Designing a minibinder against flagellar FliJ

FliJ is a helical protein from Pseudomonadota that helps export the building blocks of the bacterial flagellum. The site is a helical face near its amino terminus, where hydrophobic and charged side chains lie side by side.

The target sequence is: MASQTKKLGRIADVFHDLETVERVRVSDLTQEIASLRAAQDDIFRSLESPSPVNGLFTALLSSRVGRLERRIQQLSREHEIALKRYAEAAARGRSADRLLAEAKGEEARKREQAELEALLEFQEAVGAQGRGKSPRPS

The starting binder, with 75 residues, is: MRRFFRLSSASQSIYRRLYSLGDQVLVLLFSDDDDDDDDDGMTRLQLSLYKLLRFFTRLYVRVVAAAADDDDRRR

Backbone model:
């Protein structure tokens, strides 16, 4: 019925919205991870320099690399979760779209059948009127 | 400062709300097999939550896009 089609449309909309949200989040996480890795690489280059630096400066840079690595690992876990959520929302959205298209097609088929039945009824009524009745005076 | 991170506090907060809201809306829509029992109150609640989800989805996309524009201006 029309209620089923409206319900399927809402379900599809929700999955498409969730897909969009997860796609944006995956992109956001990817770029942040890359930015943090670039910052980490800069520190690694500073630590590999043959230039003498005091032990305190080296300790500070090493601590910063460690903090960056922990943050990268945290974001990588969130990135993996978002990818899974994206794939699930996308797959469910496609399934909902298919069901919605099928429901709309069934409604269209029923409408066409009703129109055909109405035309046949009209033709029968016109034939019966022509057989059994004089035309009305004009 | 947090401006050089694309993940702002606002975008993370909106994302958490969206995930939770999306789950709630789906539960209500699938529980709609029970809607033959509940005729009007659940439909209004579903519609309100559905519209709220659509609104916050668009807001989240815009917040993330605004952060990207700010990052591009620094280049």
């Amino acid at each position: 019925m029309a209620s089923q089609t409206k319900k399927l449309g809402r379900i599809a909309d929700v999955f498409h919205d969730l897909e969009t949200v997860e796609r944006v989040r995956v992109s956001d996480l990817t770029q942040e991870i890359a930015s943090l890795r670039a910052a980490q690489d800069d520190i690694f280059r500073s630590l590999e320099s043959p230039s003498p630096v005091n032990g305190l400066f080296t300790a500070l840079l090493s601590s910063r690399v460690g903090r960056l690595e922990r943050r990268i690992q945290q974001l990588s876990r969130e990135h993996e979760i978002a990818l899974k959520r994206y794939a699930e929302a996308a797959a469910r959205g496609r399934s909902a779209d298919r069901l919605l298209a099928e429901a709309k097609g069934e409604e269209a088929r029923k409408r066409e059948q009703a129109e055909l039945e109405a035309l046949l009824e009209f033709q029968e009524a016109v034939g019966a009127q022509g057989r059994g009745k004089s035309p009305r005076p004009s | 400062m947090r401006r050089f991170f694309r993940l702002s506090s606002a975008s993370q907060s909106i994302y958490r709300r969206l995930y939770s809201l999306g789950d709630q809306v789906l539960v209500l829509l699938f529980s709609d097999d029970d809607d033959d029992d509940d005729d009007d109150g659940m439909t209004r609640l579903q519609l309100s939550l559905y519209k709220l989800l659509r609104f916050f989805t668009r807001l989240y996309v815009r917040v993330v896009a605004a952060a990207a524009d700010d990052d591009d201006r620094r280049r």

All structures and outcomes here are computed, so any effect on binding is a prediction that no experiment has tested. The binder lays two helices along the site, and each variant is made from the incumbent, the best design so far, and compared with it.

The first swap is leucine 18 to glutamate, and the variant is far inferior by the score. The binder's Leu18 rests against target Val21, whereas the variant has no reliable placement on the target. Putting a negative charge against a hydrophobic side chain is the likely cost.

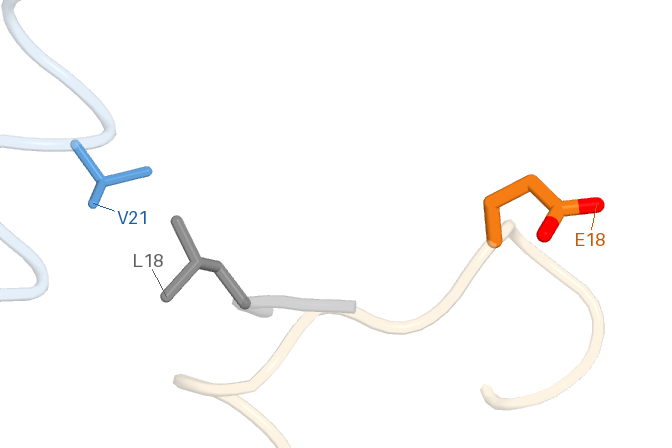
Leucine 18 to glutamate near target Val21, overlaid on the earlier pose, with the old side chain gray, the new one orange and target residues blue. Each close-up shows one of several predicted models, with close polar atoms joined by dashes; the description keeps to bonds found in a majority of the models.

Leucine 26 to phenylalanine, together with tyrosine 60 to arginine, gives a far inferior score. The leucine lies against target Val14 and Phe15, and the tyrosine covers target Val21 and Val24. Extra bulk at one position or charge at the other could be responsible, but the variant's pose is too uncertain to say.

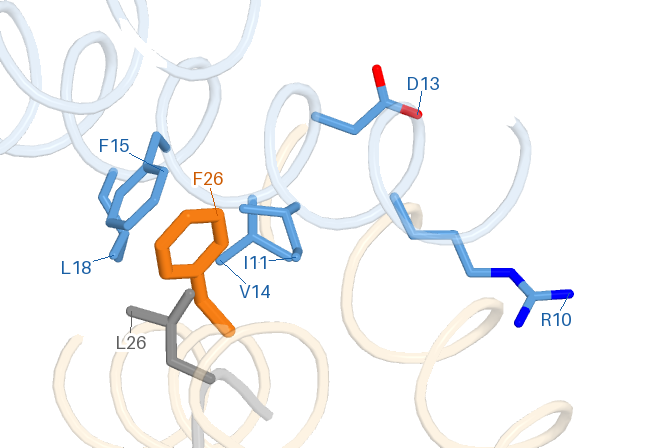
Leucine 26 to phenylalanine, overlaid on the earlier pose, with target Arg10, Ile11, Asp13, Val14, Phe15 and Leu18.

Serine 8 to arginine with leucine 53 to phenylalanine is superior by the score and becomes the incumbent. The serine has no lasting contact, while the arginine reaches target Asp28 to form a salt bridge. The phenylalanine keeps the leucine's contact with target Val14 and spreads onto Asp17 and Leu18. Both changes make chemical sense, and their shares of the gain cannot be separated.

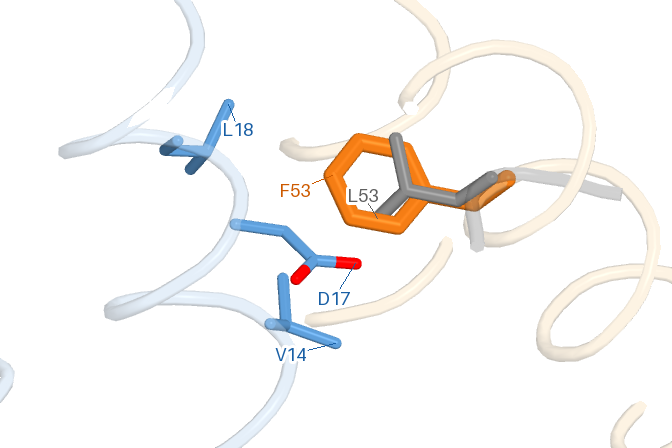
Leucine 53 to phenylalanine, with target Val14, Asp17 and Leu18.

Swapping aspartate 38 to glycine and methionine 42 to leucine leaves the score about level, so the incumbent stays. Both sit in a binder loop. Position 38 has no persistent contact either way, and the leucine gives up the methionine's contact with target Arg10, which therefore seems to matter little.

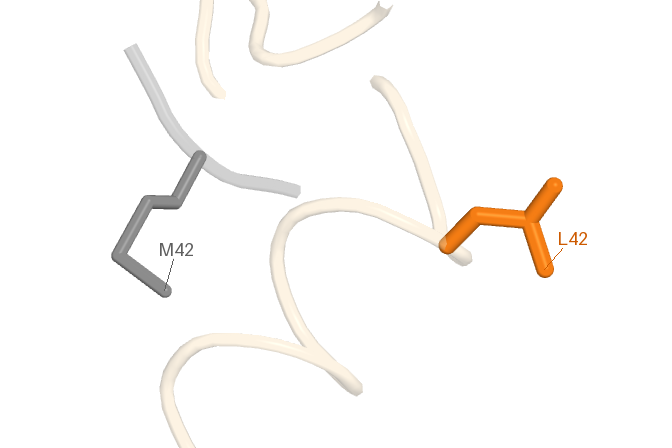
Methionine 42 to leucine, with the old binder overlaid on the new pose and no target residue near enough to draw.

With tyrosine 15 to tryptophan and arginine 54 to glycine, the variant is far inferior. The binder's Tyr15 lies across target Val21, Glu22 and Arg25 and hydrogen bonds to Glu22 and Arg85; tryptophan keeps only the Arg25 contact. Glycine, meanwhile, loses the arginine's salt bridges to target Asp13 and Asp17. Either loss could be costly, and a new hydrogen bond from binder Tyr19 to target Arg85 does not make up for them.

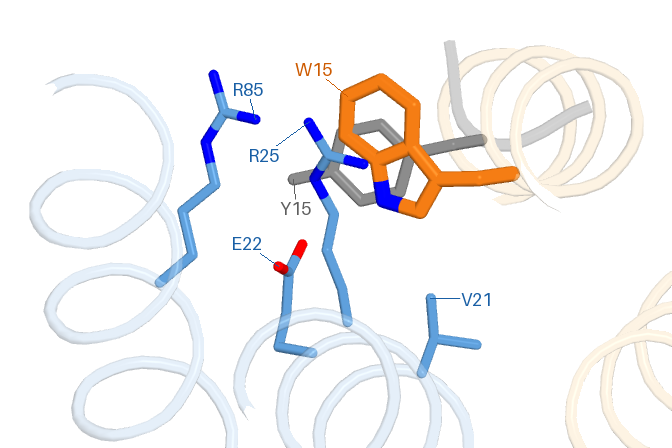
Tyrosine 15 to tryptophan, with target Val21, Glu22, Arg25 and Arg85.

Phenylalanine 53 to tyrosine plus arginine 54 to leucine scores far below the incumbent. No dependable pose emerges. Leucine cannot pair with target Asp13 and Asp17 as the arginine does, and tyrosine adds a hydroxyl to a ring that sits against target Val14 and Leu18. Suspicion falls again on losing Arg54, though it is not changed alone.

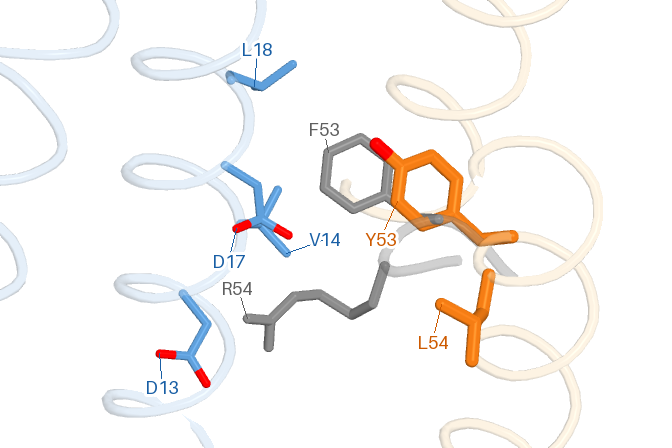
Phenylalanine 53 to tyrosine and arginine 54 to leucine, overlaid on the earlier pose, with target Asp13, Val14, Asp17 and Leu18.

On its own, tyrosine 15 to serine is inferior by the score. Serine still meets target Arg25 but loses Val21 and the hydrogen bonds to Glu22 and Arg85. Elsewhere, binder Ser11 gains a hydrogen bond to target Asp28, but binder Arg8 loses its salt bridge there, and binder Arg16 comes close to the like-charged target Arg25. The tyrosine appears to matter for both its own contacts and the seating of its helix.

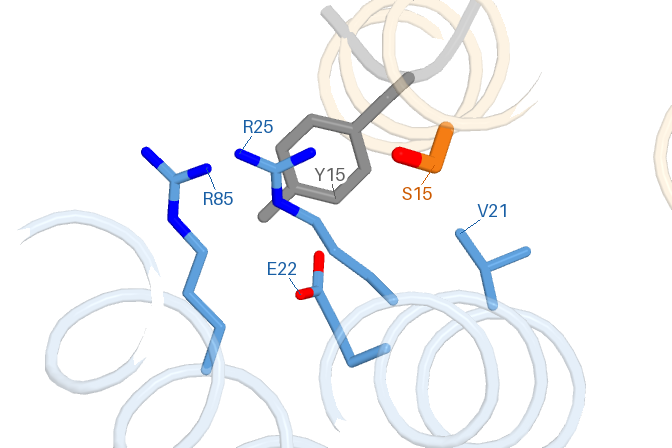
Tyrosine 15 to serine, with target Val21, Glu22, Arg25 and Arg85.

The pairing of tyrosine 50 to alanine and threonine 57 to histidine proves far inferior. In the incumbent, the tyrosine covers target Arg10, Asp13 and Val14 and hydrogen bonds to Asp13, while the threonine fits against target Asp17 and Val21. The variant cannot be placed with confidence. Alanine may leave a gap, histidine may crowd its neighbors, or both.

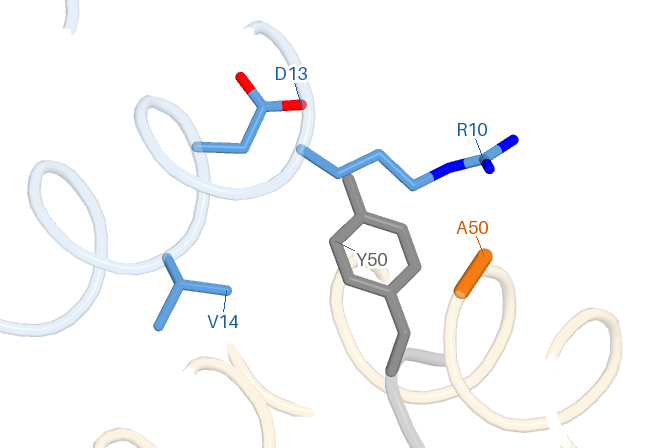
Tyrosine 50 to alanine, overlaid on the earlier pose, with target Arg10, Asp13 and Val14.

Valine 61 to isoleucine makes no real difference to the score and is not kept. The valine only grazes target Thr20 and Val24, and the longer isoleucine settles against Thr20. A little more contact at this edge apparently buys nothing.

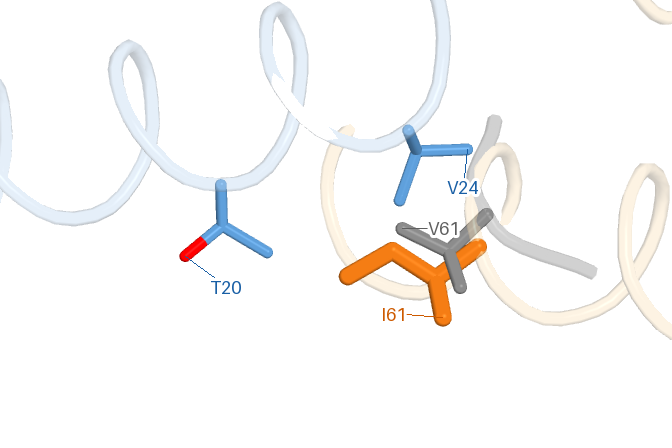
Valine 61 to isoleucine, with target Thr20 and Val24.

Combining tyrosine 15 to aspartate with methionine 42 to valine yields a far inferior variant. Its position on the target is uncertain. The methionine's contact with target Arg10 was lost earlier without penalty, so the aspartate is the likelier cause: it removes the ring from target Val21 and puts a negative charge near target Glu22.

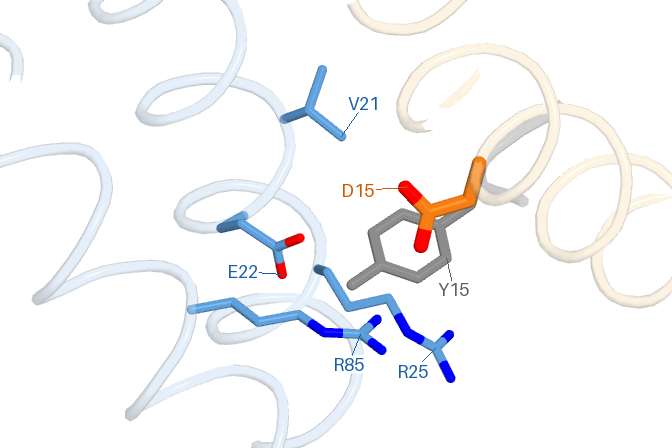
Tyrosine 15 to aspartate, with target Val21, Glu22, Arg25 and Arg85.

Leucine 47 to phenylalanine and tyrosine 50 to phenylalanine together score on a par with the incumbent, which remains. Position 47 just brushes target Arg10 before and after. The new Phe50 still covers target Arg10, Asp13 and Val14 but cannot hydrogen bond to Asp13, suggesting that the ring counts for more than the hydroxyl.

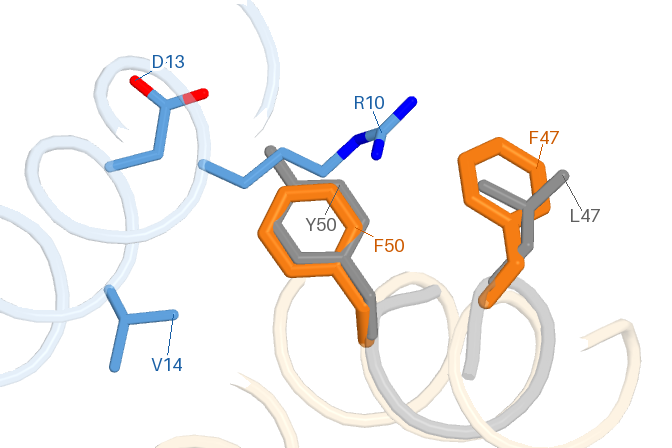
Tyrosine 50 to phenylalanine and leucine 47 to phenylalanine, with target Arg10, Asp13 and Val14.

Phenylalanine 53 to glutamate, alongside arginine 58 to proline, is far inferior by the score. The model finds no convincing pose. Glutamate replaces a ring lying on target Val14 and Leu18 with a charge that target Asp17 should repel. The binder's Arg58 has no stable target contact, but proline could disrupt the second helix, so either swap may be at fault.

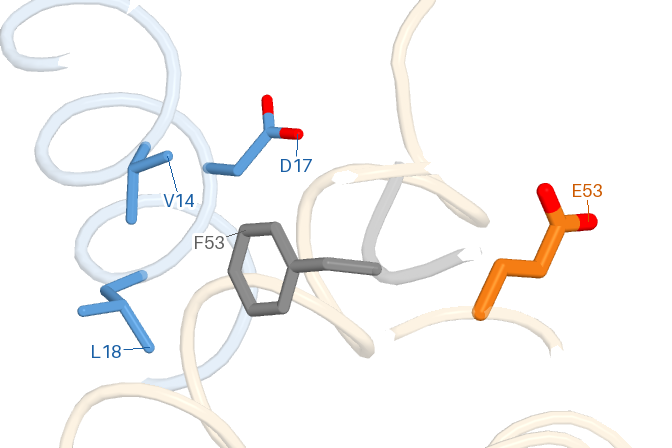
Phenylalanine 53 to glutamate, overlaid on the earlier pose, with target Val14, Asp17 and Leu18.

For arginine 75 to aspartate the score is essentially unchanged, and the swap is dropped. Neither side chain holds a contact with the target from the binder's tail, which probably explains why reversing the charge goes unnoticed.

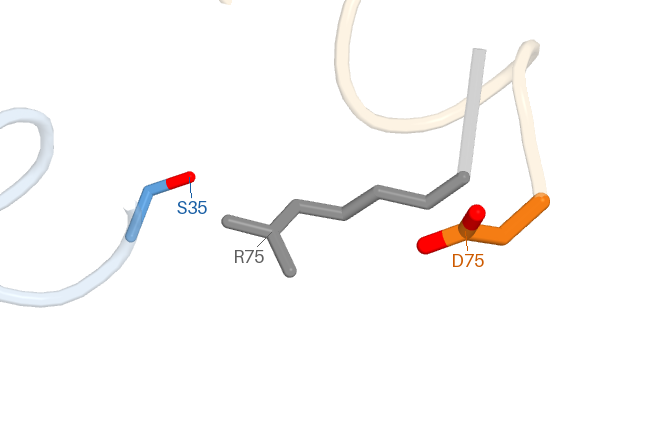
Arginine 75 to aspartate, with target Ser35.

Glycine 22 to leucine gives a superior score, and this variant takes over as incumbent. Glycine hardly reaches target Val14, whereas leucine sits against target Leu18. The binder's Tyr19 now also meets target Leu18 and Glu22, hydrogen bonding to the latter. In exchange, binder Leu26 leaves target Val14, and binder Phe53 leaves target Asp17 and Leu18. Leucine plausibly fills a hydrophobic gap, and it also favors a helix more than glycine does.

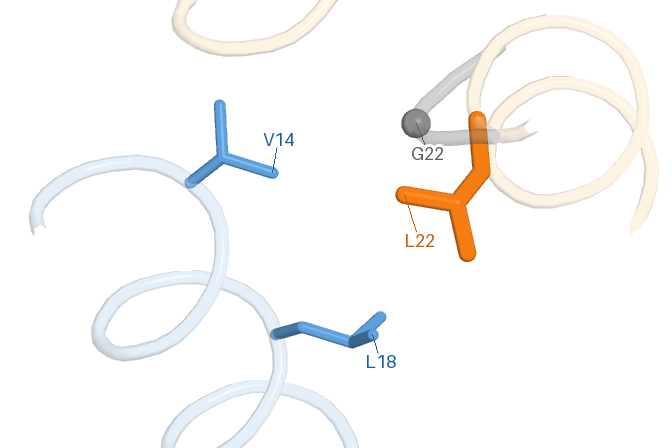
Glycine 22 to leucine, with target Val14 and Leu18.

A variant carrying tyrosine 60 to methionine and valine 64 to tyrosine comes out far inferior. Methionine keeps target Val21 but loses Val24. The new Tyr64 retains the valine's contacts with target Val24 and Asp28 and adds a hydrogen bond to Arg25, while binder Arg8 gains a salt bridge to target Glu32. These contacts do not readily explain so large a drop, though losing the ring at 60 may contribute.

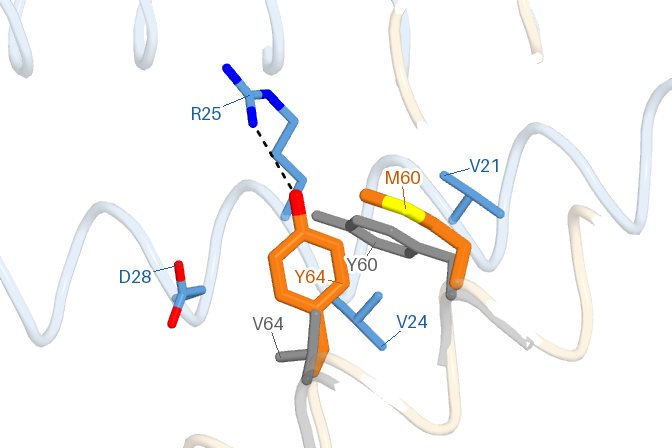
Valine 64 to tyrosine and tyrosine 60 to methionine, with target Val21, Val24, Arg25 and Asp28.

Leucine 18 to histidine with phenylalanine 30 to isoleucine roughly ties the incumbent and is not carried forward. Histidine keeps target Val21 and adds target Leu18, while isoleucine only skims the target's Ile11, where the phenylalanine sat firmly. The binder's Tyr19 also loses target Glu22. Gains and losses may cancel, and position 18 seems to tolerate a mostly neutral polar ring better than it does glutamate.

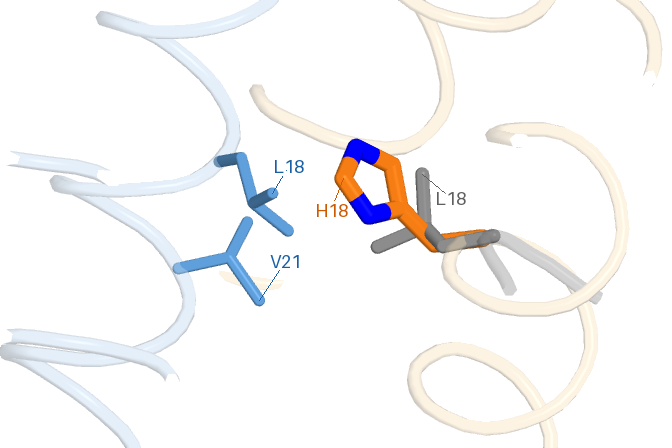
Leucine 18 to histidine, with target Leu18 and Val21.

Phenylalanine 4 to arginine and alanine 67 to isoleucine make a variant that is superior by the score, and it is the new incumbent. Position 4 has no steady contact in either form, and the isoleucine adds only a glancing one with target Asp28. The clearer change is indirect, as binder Arg8 now lies against target Glu32 and forms a salt bridge with it. That may help, but the same bridge appeared in a far inferior variant, so the explanation is incomplete.

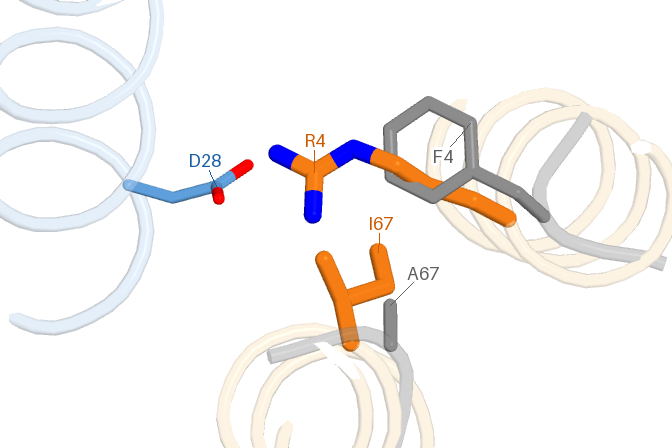
Alanine 67 to isoleucine and phenylalanine 4 to arginine, with target Asp28.

Made alone, tyrosine 60 to arginine is far inferior by the score. The tyrosine covers target Val21, Val24 and Arg25; the arginine loses that packing and brings its positive charge near Arg25. The binder's Arg8 and Val64 also lose their contacts with target Asp28. Lost hydrophobic cover and repulsion probably act together, and this swap could account for the earlier result when it accompanied phenylalanine at 26.

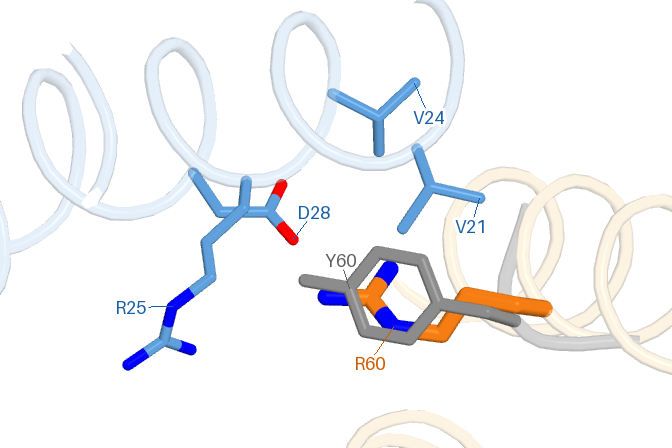
Tyrosine 60 to arginine, with target Val21, Val24, Arg25 and Asp28.

The best design overall carries phenylalanine 4 to arginine, serine 8 to arginine, glycine 22 to leucine, leucine 53 to phenylalanine and alanine 67 to isoleucine. It is far superior to the start by the score, and its interface is confidently predicted.

Its sequence is: MRRRFRLRSASQSIYRRLYSLLDQVLVLLFSDDDDDDDDDGMTRLQLSLYKLFRFFTRLYVRVVAAIADDDDRRR

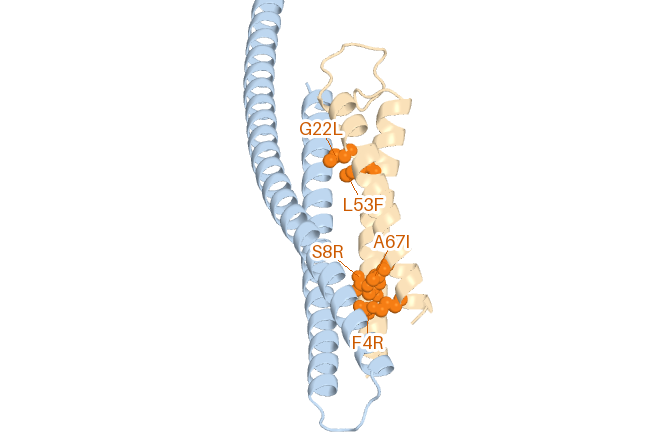
The final complex, with the target pale blue, the binder pale orange and side chains that differ from the start as orange spheres.

The predictions favor a binder that covers the target's hydrophobic stripe, from Ile11 through Val14, Leu18 and Val21 to Val24, and complements the charges beside it. On the binder, single swaps give the firmest support to tyrosine at 15, leucine at 22, tyrosine at 60 and an uncharged side chain at 18. Paired swaps suggest an aromatic ring at 50, phenylalanine at 53, arginine at 54 facing target Asp13 and Asp17, and arginine at 8 facing target Asp28 and Glu32. Changes tried at binder positions 38, 47, 61 and 75 offer little. For predicted binding, the things to avoid are acidic side chains against the stripe, positive charge at 60 beside target Arg25, and giving up the side chains that anchor the binder at 15 and, probably, 54.